Researcher: The target is a DUF3892 domain-containing protein from Actinomycetes, possibly one domain of it: MAEVTIVRVHLEGGTGHEHITEYEWADSSQTKRTGKPDMVNWVSEGGRAWVGQGASRVAALVVRPAHGQPYLRTHADGNWGNNLLSLPRY

The starting design is a 68-residue minibinder: NLSRDERMQLLFKEAYARAKARGLDLKSEEGVAQAIAILLDLMVENGLMGKGWQEDVERFIKFIESQQ

This is the structural model for those sequences.
């Protein structure tokens, strides 16, 4: 099962996590861009998406709101973080 | 012949022990995030990563709270 590091995000229509429509990620061999629905599905199946490096990395988890499409957000200690929104944008 | 729940409890204990050995502050959000990273690596290594993994993470957070 592969793991990736999310390095940049693309937003459309707003500034919140739900407005990230695409993720740019890297693994050991490549850098690619993946749309939100595919990225969410991959993570929900057990794919590991990280923000940050090494011992300081934080996992991205799927958020399933009552309204709207699922999206990713970093998660720590029962609280949702803002690490994805702090990444460079493209 | 351990059940999945029993295997996960062993991994919770191991991830907790490794987090403590690193000096992580498990009362902080950052420390808990790093302990979760340790657990996910252990789950992959032990063939337990897959659908439902976010529930396992939520249980681990409660396990950490029970140890404080």
């Amino acid at each position: 099962m592969a793991e990736v590091t999310i390095v940049r995000v693309h937003l459309e229509g707003g500034t919140g996590h739900e407005h990230i429509t695409e993720y740019e990620w890297a693994d050991s061999s490549q850098t690619k861009r993946t749309g939100k629905p595919d990225m969410v599905n991959w993570v929900s199946e057990g794919g590991r998406a990280w923000v940050g490096q090494g011992a300081s990395r934080v996992a991205a988890l799927v958020v399933r709101p009552a309204h709207g499409q699922p999206y990713l957000r970093t998660h720590a200690d029962g609280n949702w973080g803002n690490n994805l929104l702090s990444l460079p944008r493209y | 012949n351990l059940s999945r729940d029993e295997r996960m409890q062993l991994l919770f204990k191991e991830a907790y022990a490794r987090a403590k050995a690193r000096g992580l502050d498990l009362k902080s959000e950052e420390g808990v995030a790093q302990a979760i990273a340790i657990l996910l690596d252990l789950m992959v290594e032990n063939g337990l990563m897959g659908k439902g993994w976010q529930e396992d993470v939520e249980r681990f957070i409660k396990f950490i709270e029970s140890q404080q």

How does it sit?

Modeller: Every structure and outcome here is computed, not measured. Binder helix 2 lays Ala37 and Leu40 against target Trp50, while its Asp41 forms salt bridges with target Arg48 and Arg57. In the following loop, binder Lys51 pairs with target Glu45, and helix 3 reaches target Val43, Leu61 and Val62.

Researcher: What about A33F/W53F? Binder Ala33 rests on target Val58; Trp53 touches target Leu61 and hydrogen-bonds to the target's Val43 backbone.

Modeller: This candidate is predicted to weaken binding greatly, with no reliable pose. Phenylalanine may crowd position 33 and cannot donate the hydrogen bond at 53; either could matter.

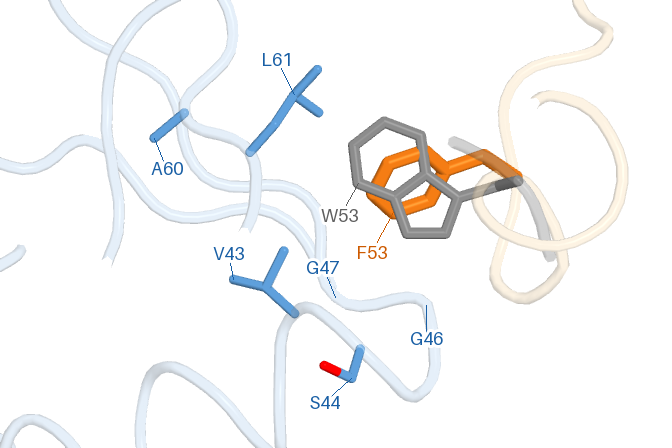
W53F near target Val43 and Leu61, with the old side chain gray, the new orange and target residues blue. Throughout, dashed lines are the polar contacts of just the one model drawn; some don't hold up in repeat predictions, and the text doesn't count them.

Researcher: And I61R? Ile61, in binder helix 3, grazes target His75 and Asp77.

Modeller: The predicted effect is strongly negative, and the placement becomes uncertain. Despite the nearby acid, arginine may be too long or polar here.

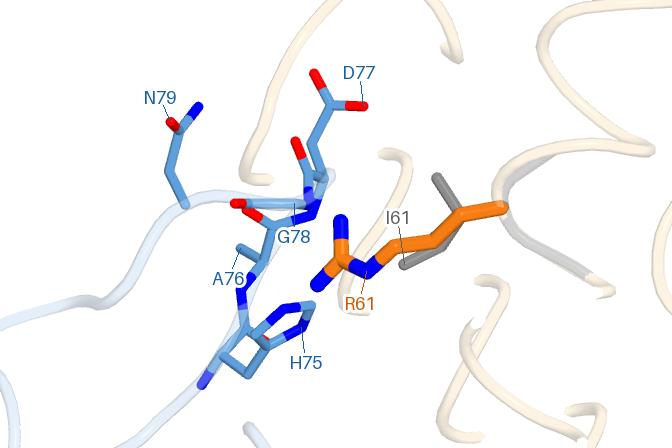
I61R overlaid on the earlier pose, near target His75 and Asp77.

Researcher: How does W53Y fare, replacing the ring beside target Val43 and Leu61?

Modeller: It is predicted to strengthen binding and becomes the parent sequence. Tyr53 lies against target Val43, Gly46 and Gly47, hydrogen-bonding to the Gly47 backbone. Binder Met49 leaves target Gly46, but binder Gly52 gains a backbone hydrogen bond with target Ser44. Tyrosine probably fits the exposed backbone well.

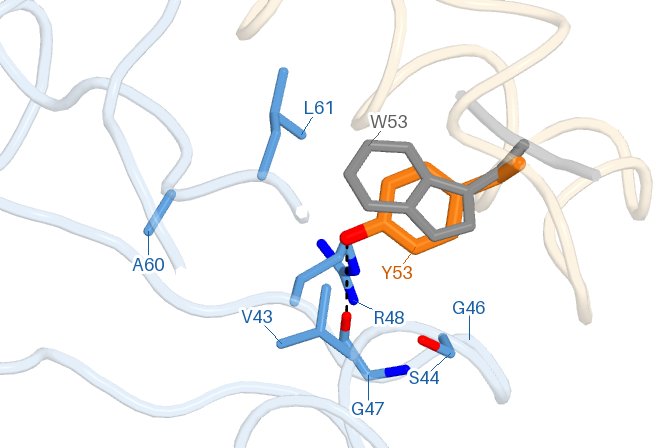
W53Y beside target Val43, Gly46 and Gly47.

Researcher: Consider A33L/G52T/Q54G. Binder Ala33 meets target Val58, Gly52 bonds to target Ser44, and Gln54 contacts target Leu61 and Val62, bonding to the latter's backbone.

Modeller: It is far inferior by the score, without a dependable pose. Added bulk, a stiffer loop or the missing glutamine could each be responsible.

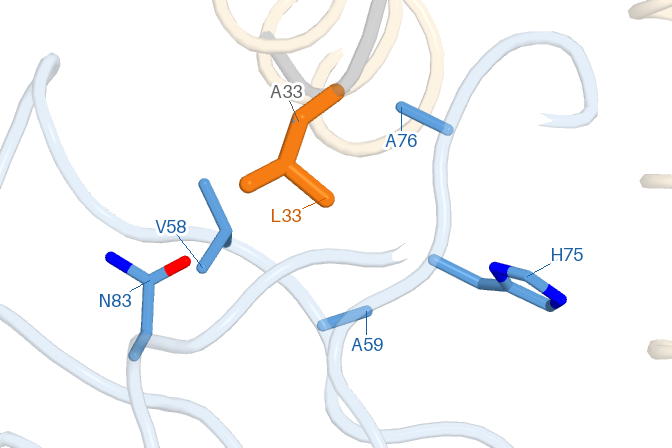
A33L overlaid on the earlier pose, near target Val58 and Ala76.

Researcher: What of Y53K, replacing the tyrosine against target Val43, Gly46 and Gly47?

Modeller: It is expected to hurt badly, and no convincing complex emerges. Lysine can donate hydrogen bonds, but presumably cannot substitute for a flat ring.

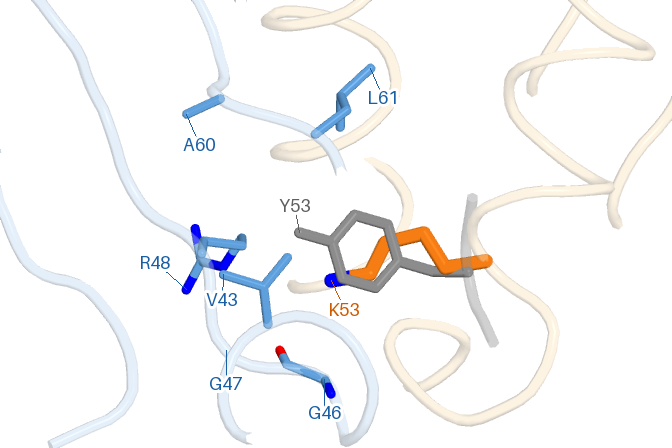
Y53K overlaid on the earlier pose, near target Val43, Gly46 and Gly47.

Researcher: And E29D/V32I, in binder helix 2? Glu29 now touches target Ala76, and Val32 target Asp77.

Modeller: The predicted effect is positive, so both join the parent sequence. Asp29 contacts target His75 and Ala76, though close to the like-charged Asp77. Ile32 settles on target His75, and binder Glu65 is no longer near target Asp77. Better packing on the histidine may explain the pair's gain.

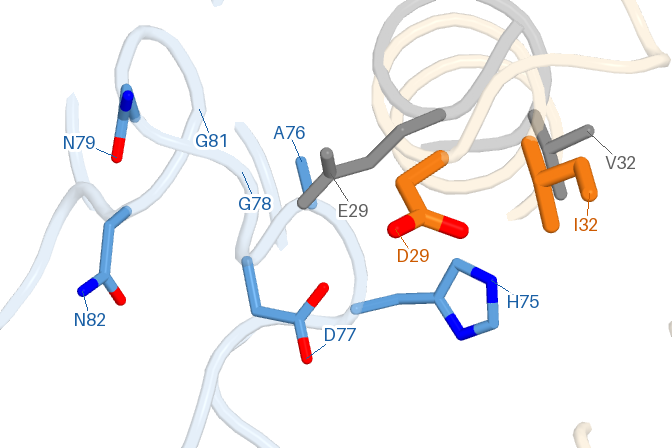
E29D/V32I beside target His75, Ala76 and Asp77.

Researcher: What happens with A33V/D41V? Binder Ala33 sits on target Val58 and Ala76; Asp41 pairs with target Arg57.

Modeller: Binding is predicted to weaken sharply, leaving no trustworthy pose. Valine cannot form that salt bridge, and both branched side chains may strain the helix.

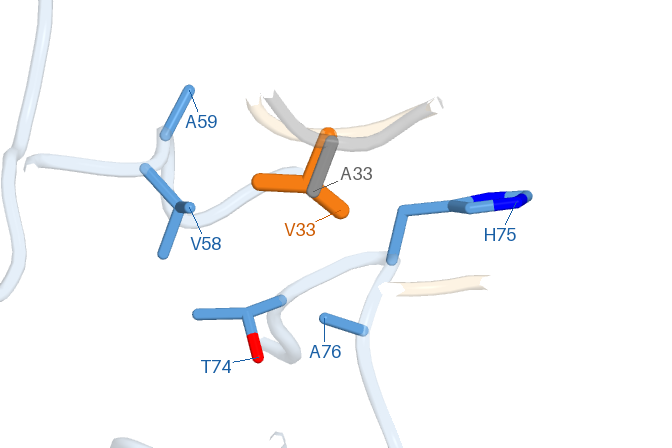
A33V overlaid on the earlier pose, near target Val58 and Ala76.

Researcher: Take R22Y/I32A/Y53F. Arg22 in binder helix 1 brushes target Ala55, Ile32 leans on target His75, and Tyr53 bonds to target Gly47.

Modeller: That candidate is much inferior by the score, and its position is unresolved. Losing the tyrosine hydroxyl or the isoleucine's bulk could explain it, though no mutation is isolated.

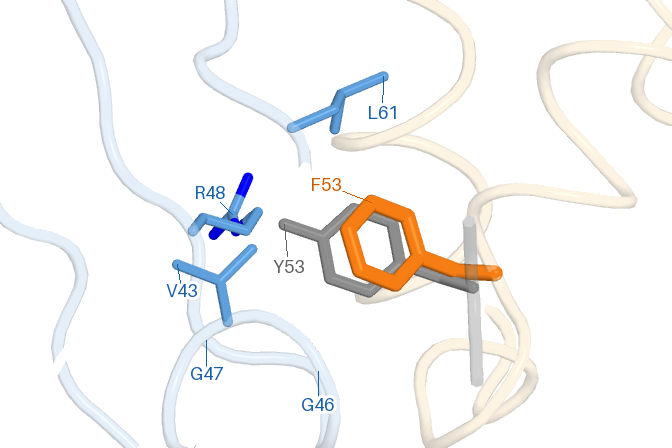
Y53F beside target Val43, Gly46 and Gly47.

Researcher: What about I32R alone, at the contact with target His75?

Modeller: The predicted effect is heavily negative, with no settled pose. This spot seems to prefer a compact hydrophobic side chain to a long, charged one.

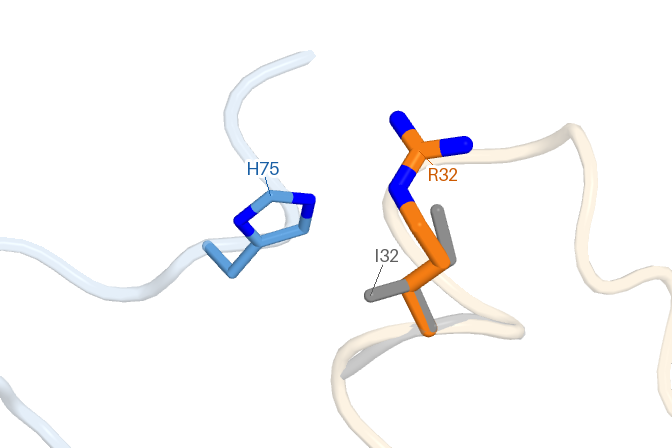
I32R overlaid on the earlier pose, near target His75.

Researcher: And I36V/L40I/D41M? These helix 2 residues meet target His75, Trp50 and Arg57, respectively.

Modeller: Together they are expected to hurt considerably, and no clear pose results. The salt bridge is impossible, and the shorter or reshaped hydrophobic residues may leave gaps.

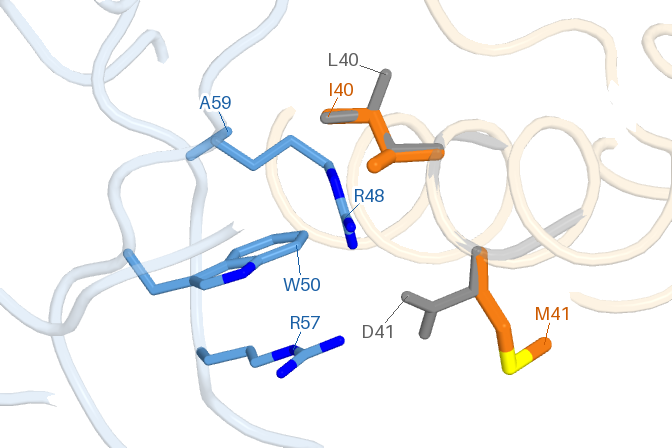
L40I/D41M overlaid on the earlier pose, near target Trp50 and Arg57.

Researcher: How about R22S/Y53W? Binder Arg22 skims target Ala55, while Tyr53 lies along target Val43, Gly46 and Gly47.

Modeller: Predicted binding is about unchanged, so the parent sequence stays. Ser22 has no lasting contact. Trp53 touches target Leu61 and bonds to target Val43; binder Met49 regains target Gly46, while binder Gly52 loses its hydrogen bond. Either ring seems workable, although the serine could mask a difference.

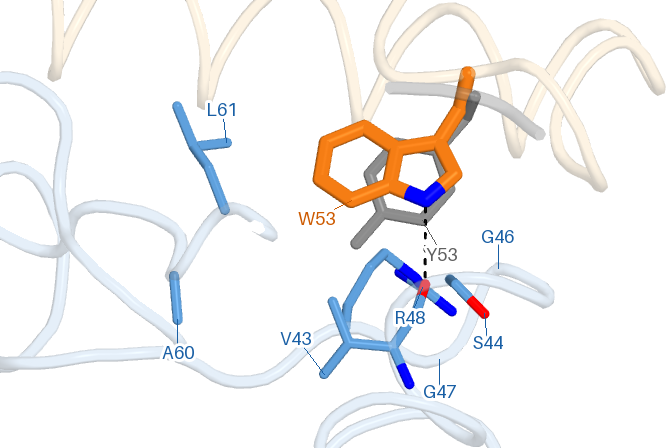
Y53W beside target Val43, Gly47 and Leu61.

Researcher: What of E30D/L40F/D41Y? Binder Glu30 grazes target Ala76 and Trp80, Leu40 rests on target Trp50, and Asp41 pairs with target Arg57.

Modeller: They are predicted to weaken binding severely, without a credible pose. Two new rings may overcrowd the interface, and the salt bridge's acid is gone.

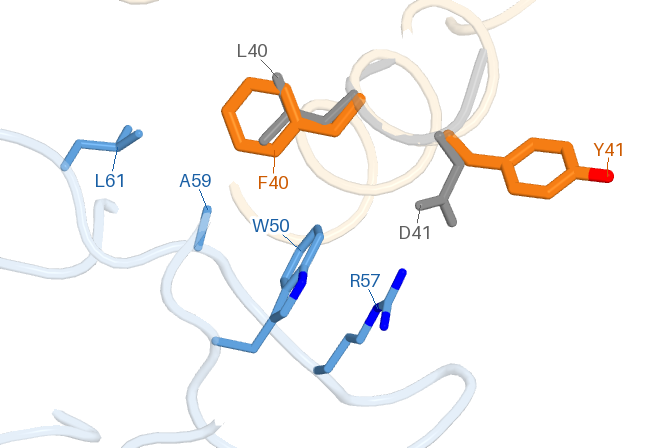
L40F/D41Y overlaid on the earlier pose, near target Trp50 and Arg57.

Researcher: And D29L/I36L? Binder Asp29 touches target His75 and Ala76, near Asp77; Ile36 also contacts that histidine.

Modeller: This is far inferior by the score. Leu29 keeps only target Ala76, Leu36 just brushes target Ala59, and binder Ile32 shifts from target His75 to Asp77. Binder Tyr53 gains target Leu61, but binder Glu65 approaches target Asp77 again. Lost packing on the histidine is a likely cause.

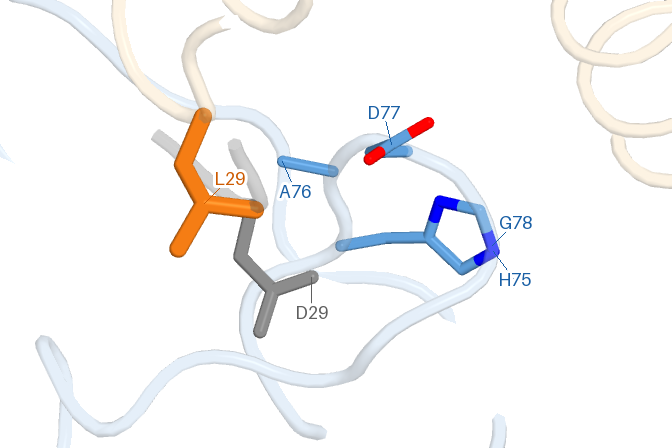
D29L beside target His75, Ala76 and Asp77.

Researcher: Consider R22Y/A33K. Binder Arg22 lightly contacts target Ala55, and Ala33 sits against target Val58 and Ala76.

Modeller: The pair is expected to hurt greatly, leaving the pose undetermined. Lysine may not fit that hydrophobic spot, but Tyr22 could also contribute.

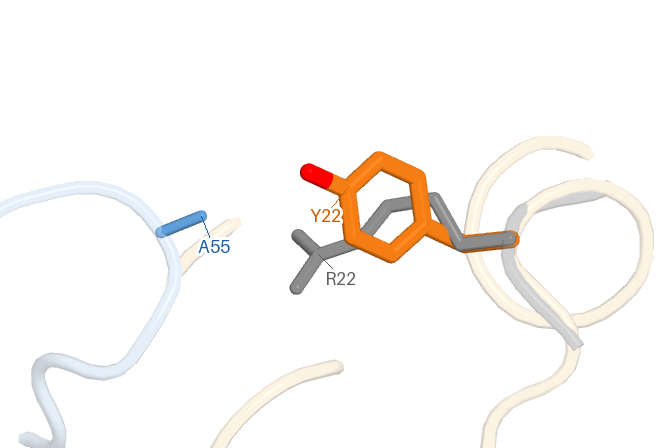
R22Y overlaid on the earlier pose, near target Ala55.

Researcher: What about R22S/K27T/L40M? Binder Arg22 skims target Ala55, Lys27 in a loop has no regular partner, and Leu40 touches target Trp50.

Modeller: This candidate is superior by the score and becomes the parent sequence. Ser22 and Thr27 make no persistent contact, while Met40 spans target Arg48, Trp50 and Ala59. Binder Tyr53 gains target Arg48, and binder Ile61 packs against target His75. Flexible methionine plausibly fills the space better, though its contribution is not isolated.

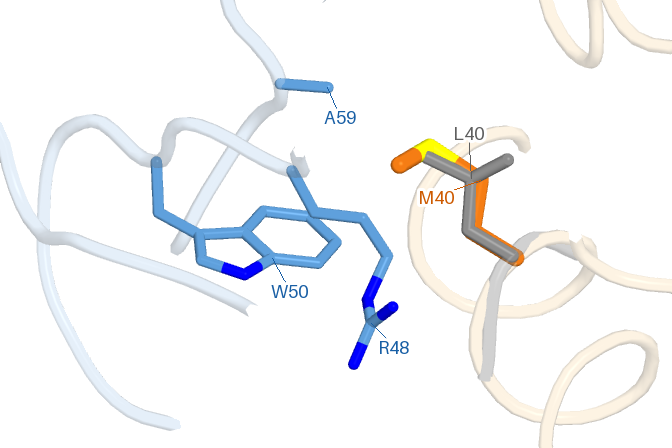
L40M beside target Arg48, Trp50 and Ala59.

Researcher: And A33V/M40S/Q54N? Binder Ala33 meets target Val58, Met40 covers target Arg48, Trp50 and Ala59, and Gln54 reaches target Leu61 and Val62.

Modeller: The predicted effect is strongly negative, with no reliable placement. Serine may leave a cavity, asparagine may fall short of the backbone, and valine may crowd its neighbours.

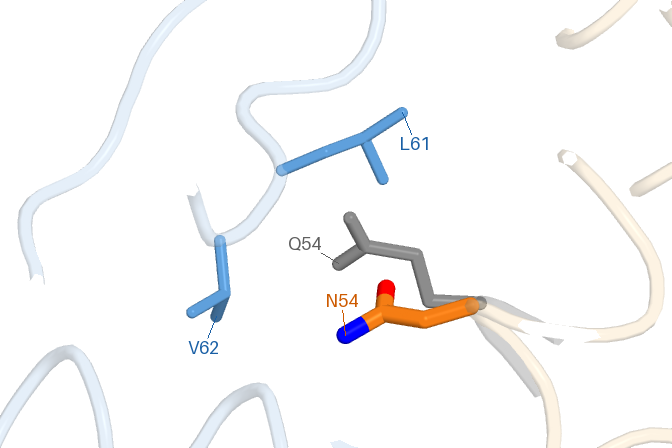
Q54N overlaid on the earlier pose, near target Leu61 and Val62.

Researcher: How does D29G/Q34Y/E65Q fare? Binder Asp29 touches target Ala76, Gln34 skims target Ala55 through Val58, and Glu65 is back near target Asp77.

Modeller: It is predicted to weaken binding. Gly29 only grazes target His75, Tyr34 lies on target Ser56 and Val58, and Gln65 brushes target Asp77 without the charge repulsion. Lost packing or a looser helix at position 29 may outweigh those gains.

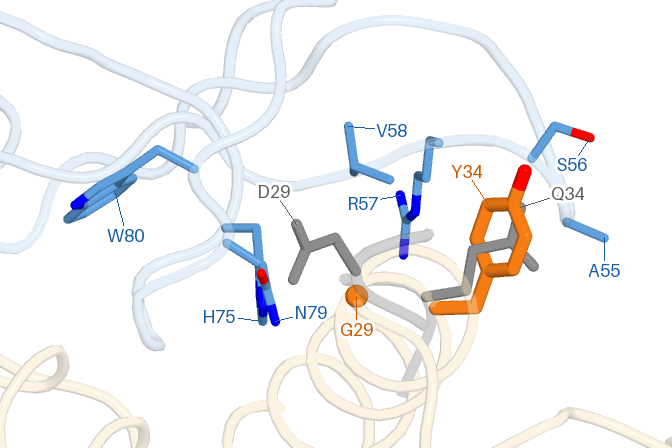
D29G/Q34Y near target Ser56, Val58 and His75.

Researcher: Which design is best overall?

Modeller: The one carrying R22S/K27T/E29D/V32I/L40M/W53Y, far superior to the start by the score, with a confidently predicted interface: NLSRDERMQLLFKEAYARAKASGLDLTSDEGIAQAIAILMDLMVENGLMGKGYQEDVERFIKFIESQQ

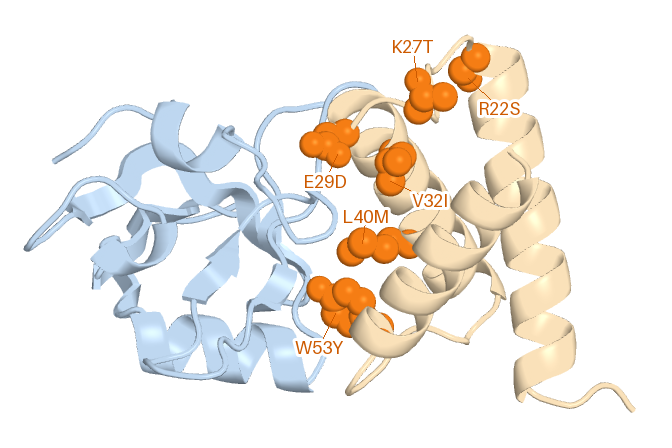
The final complex, target pale blue and binder pale orange, with side chains that differ from the start as orange spheres.

Researcher: So what does this target want from a binder?

Modeller: The predictions favor hydrophobic packing along binder helix 2: isoleucines at 32 and 36 against target His75, alanine at 33 against target Val58, and Ala37 and Met40 against target Trp50. Around these, they retain Asp29 on target Ala76, Asp41 paired with target Arg57, and Lys51 with target Glu45. Binder position 53 suits an aromatic hydrogen-bond donor, tyrosine or possibly tryptophan, flanked by Gly52 and Gln54, which both bond to target backbone.

The clearest things to avoid are arginine at binder positions 32 or 61 and lysine at 53. Enlarging Ala33 or replacing Asp41 also looks unfavorable, though that evidence comes only from combined mutations.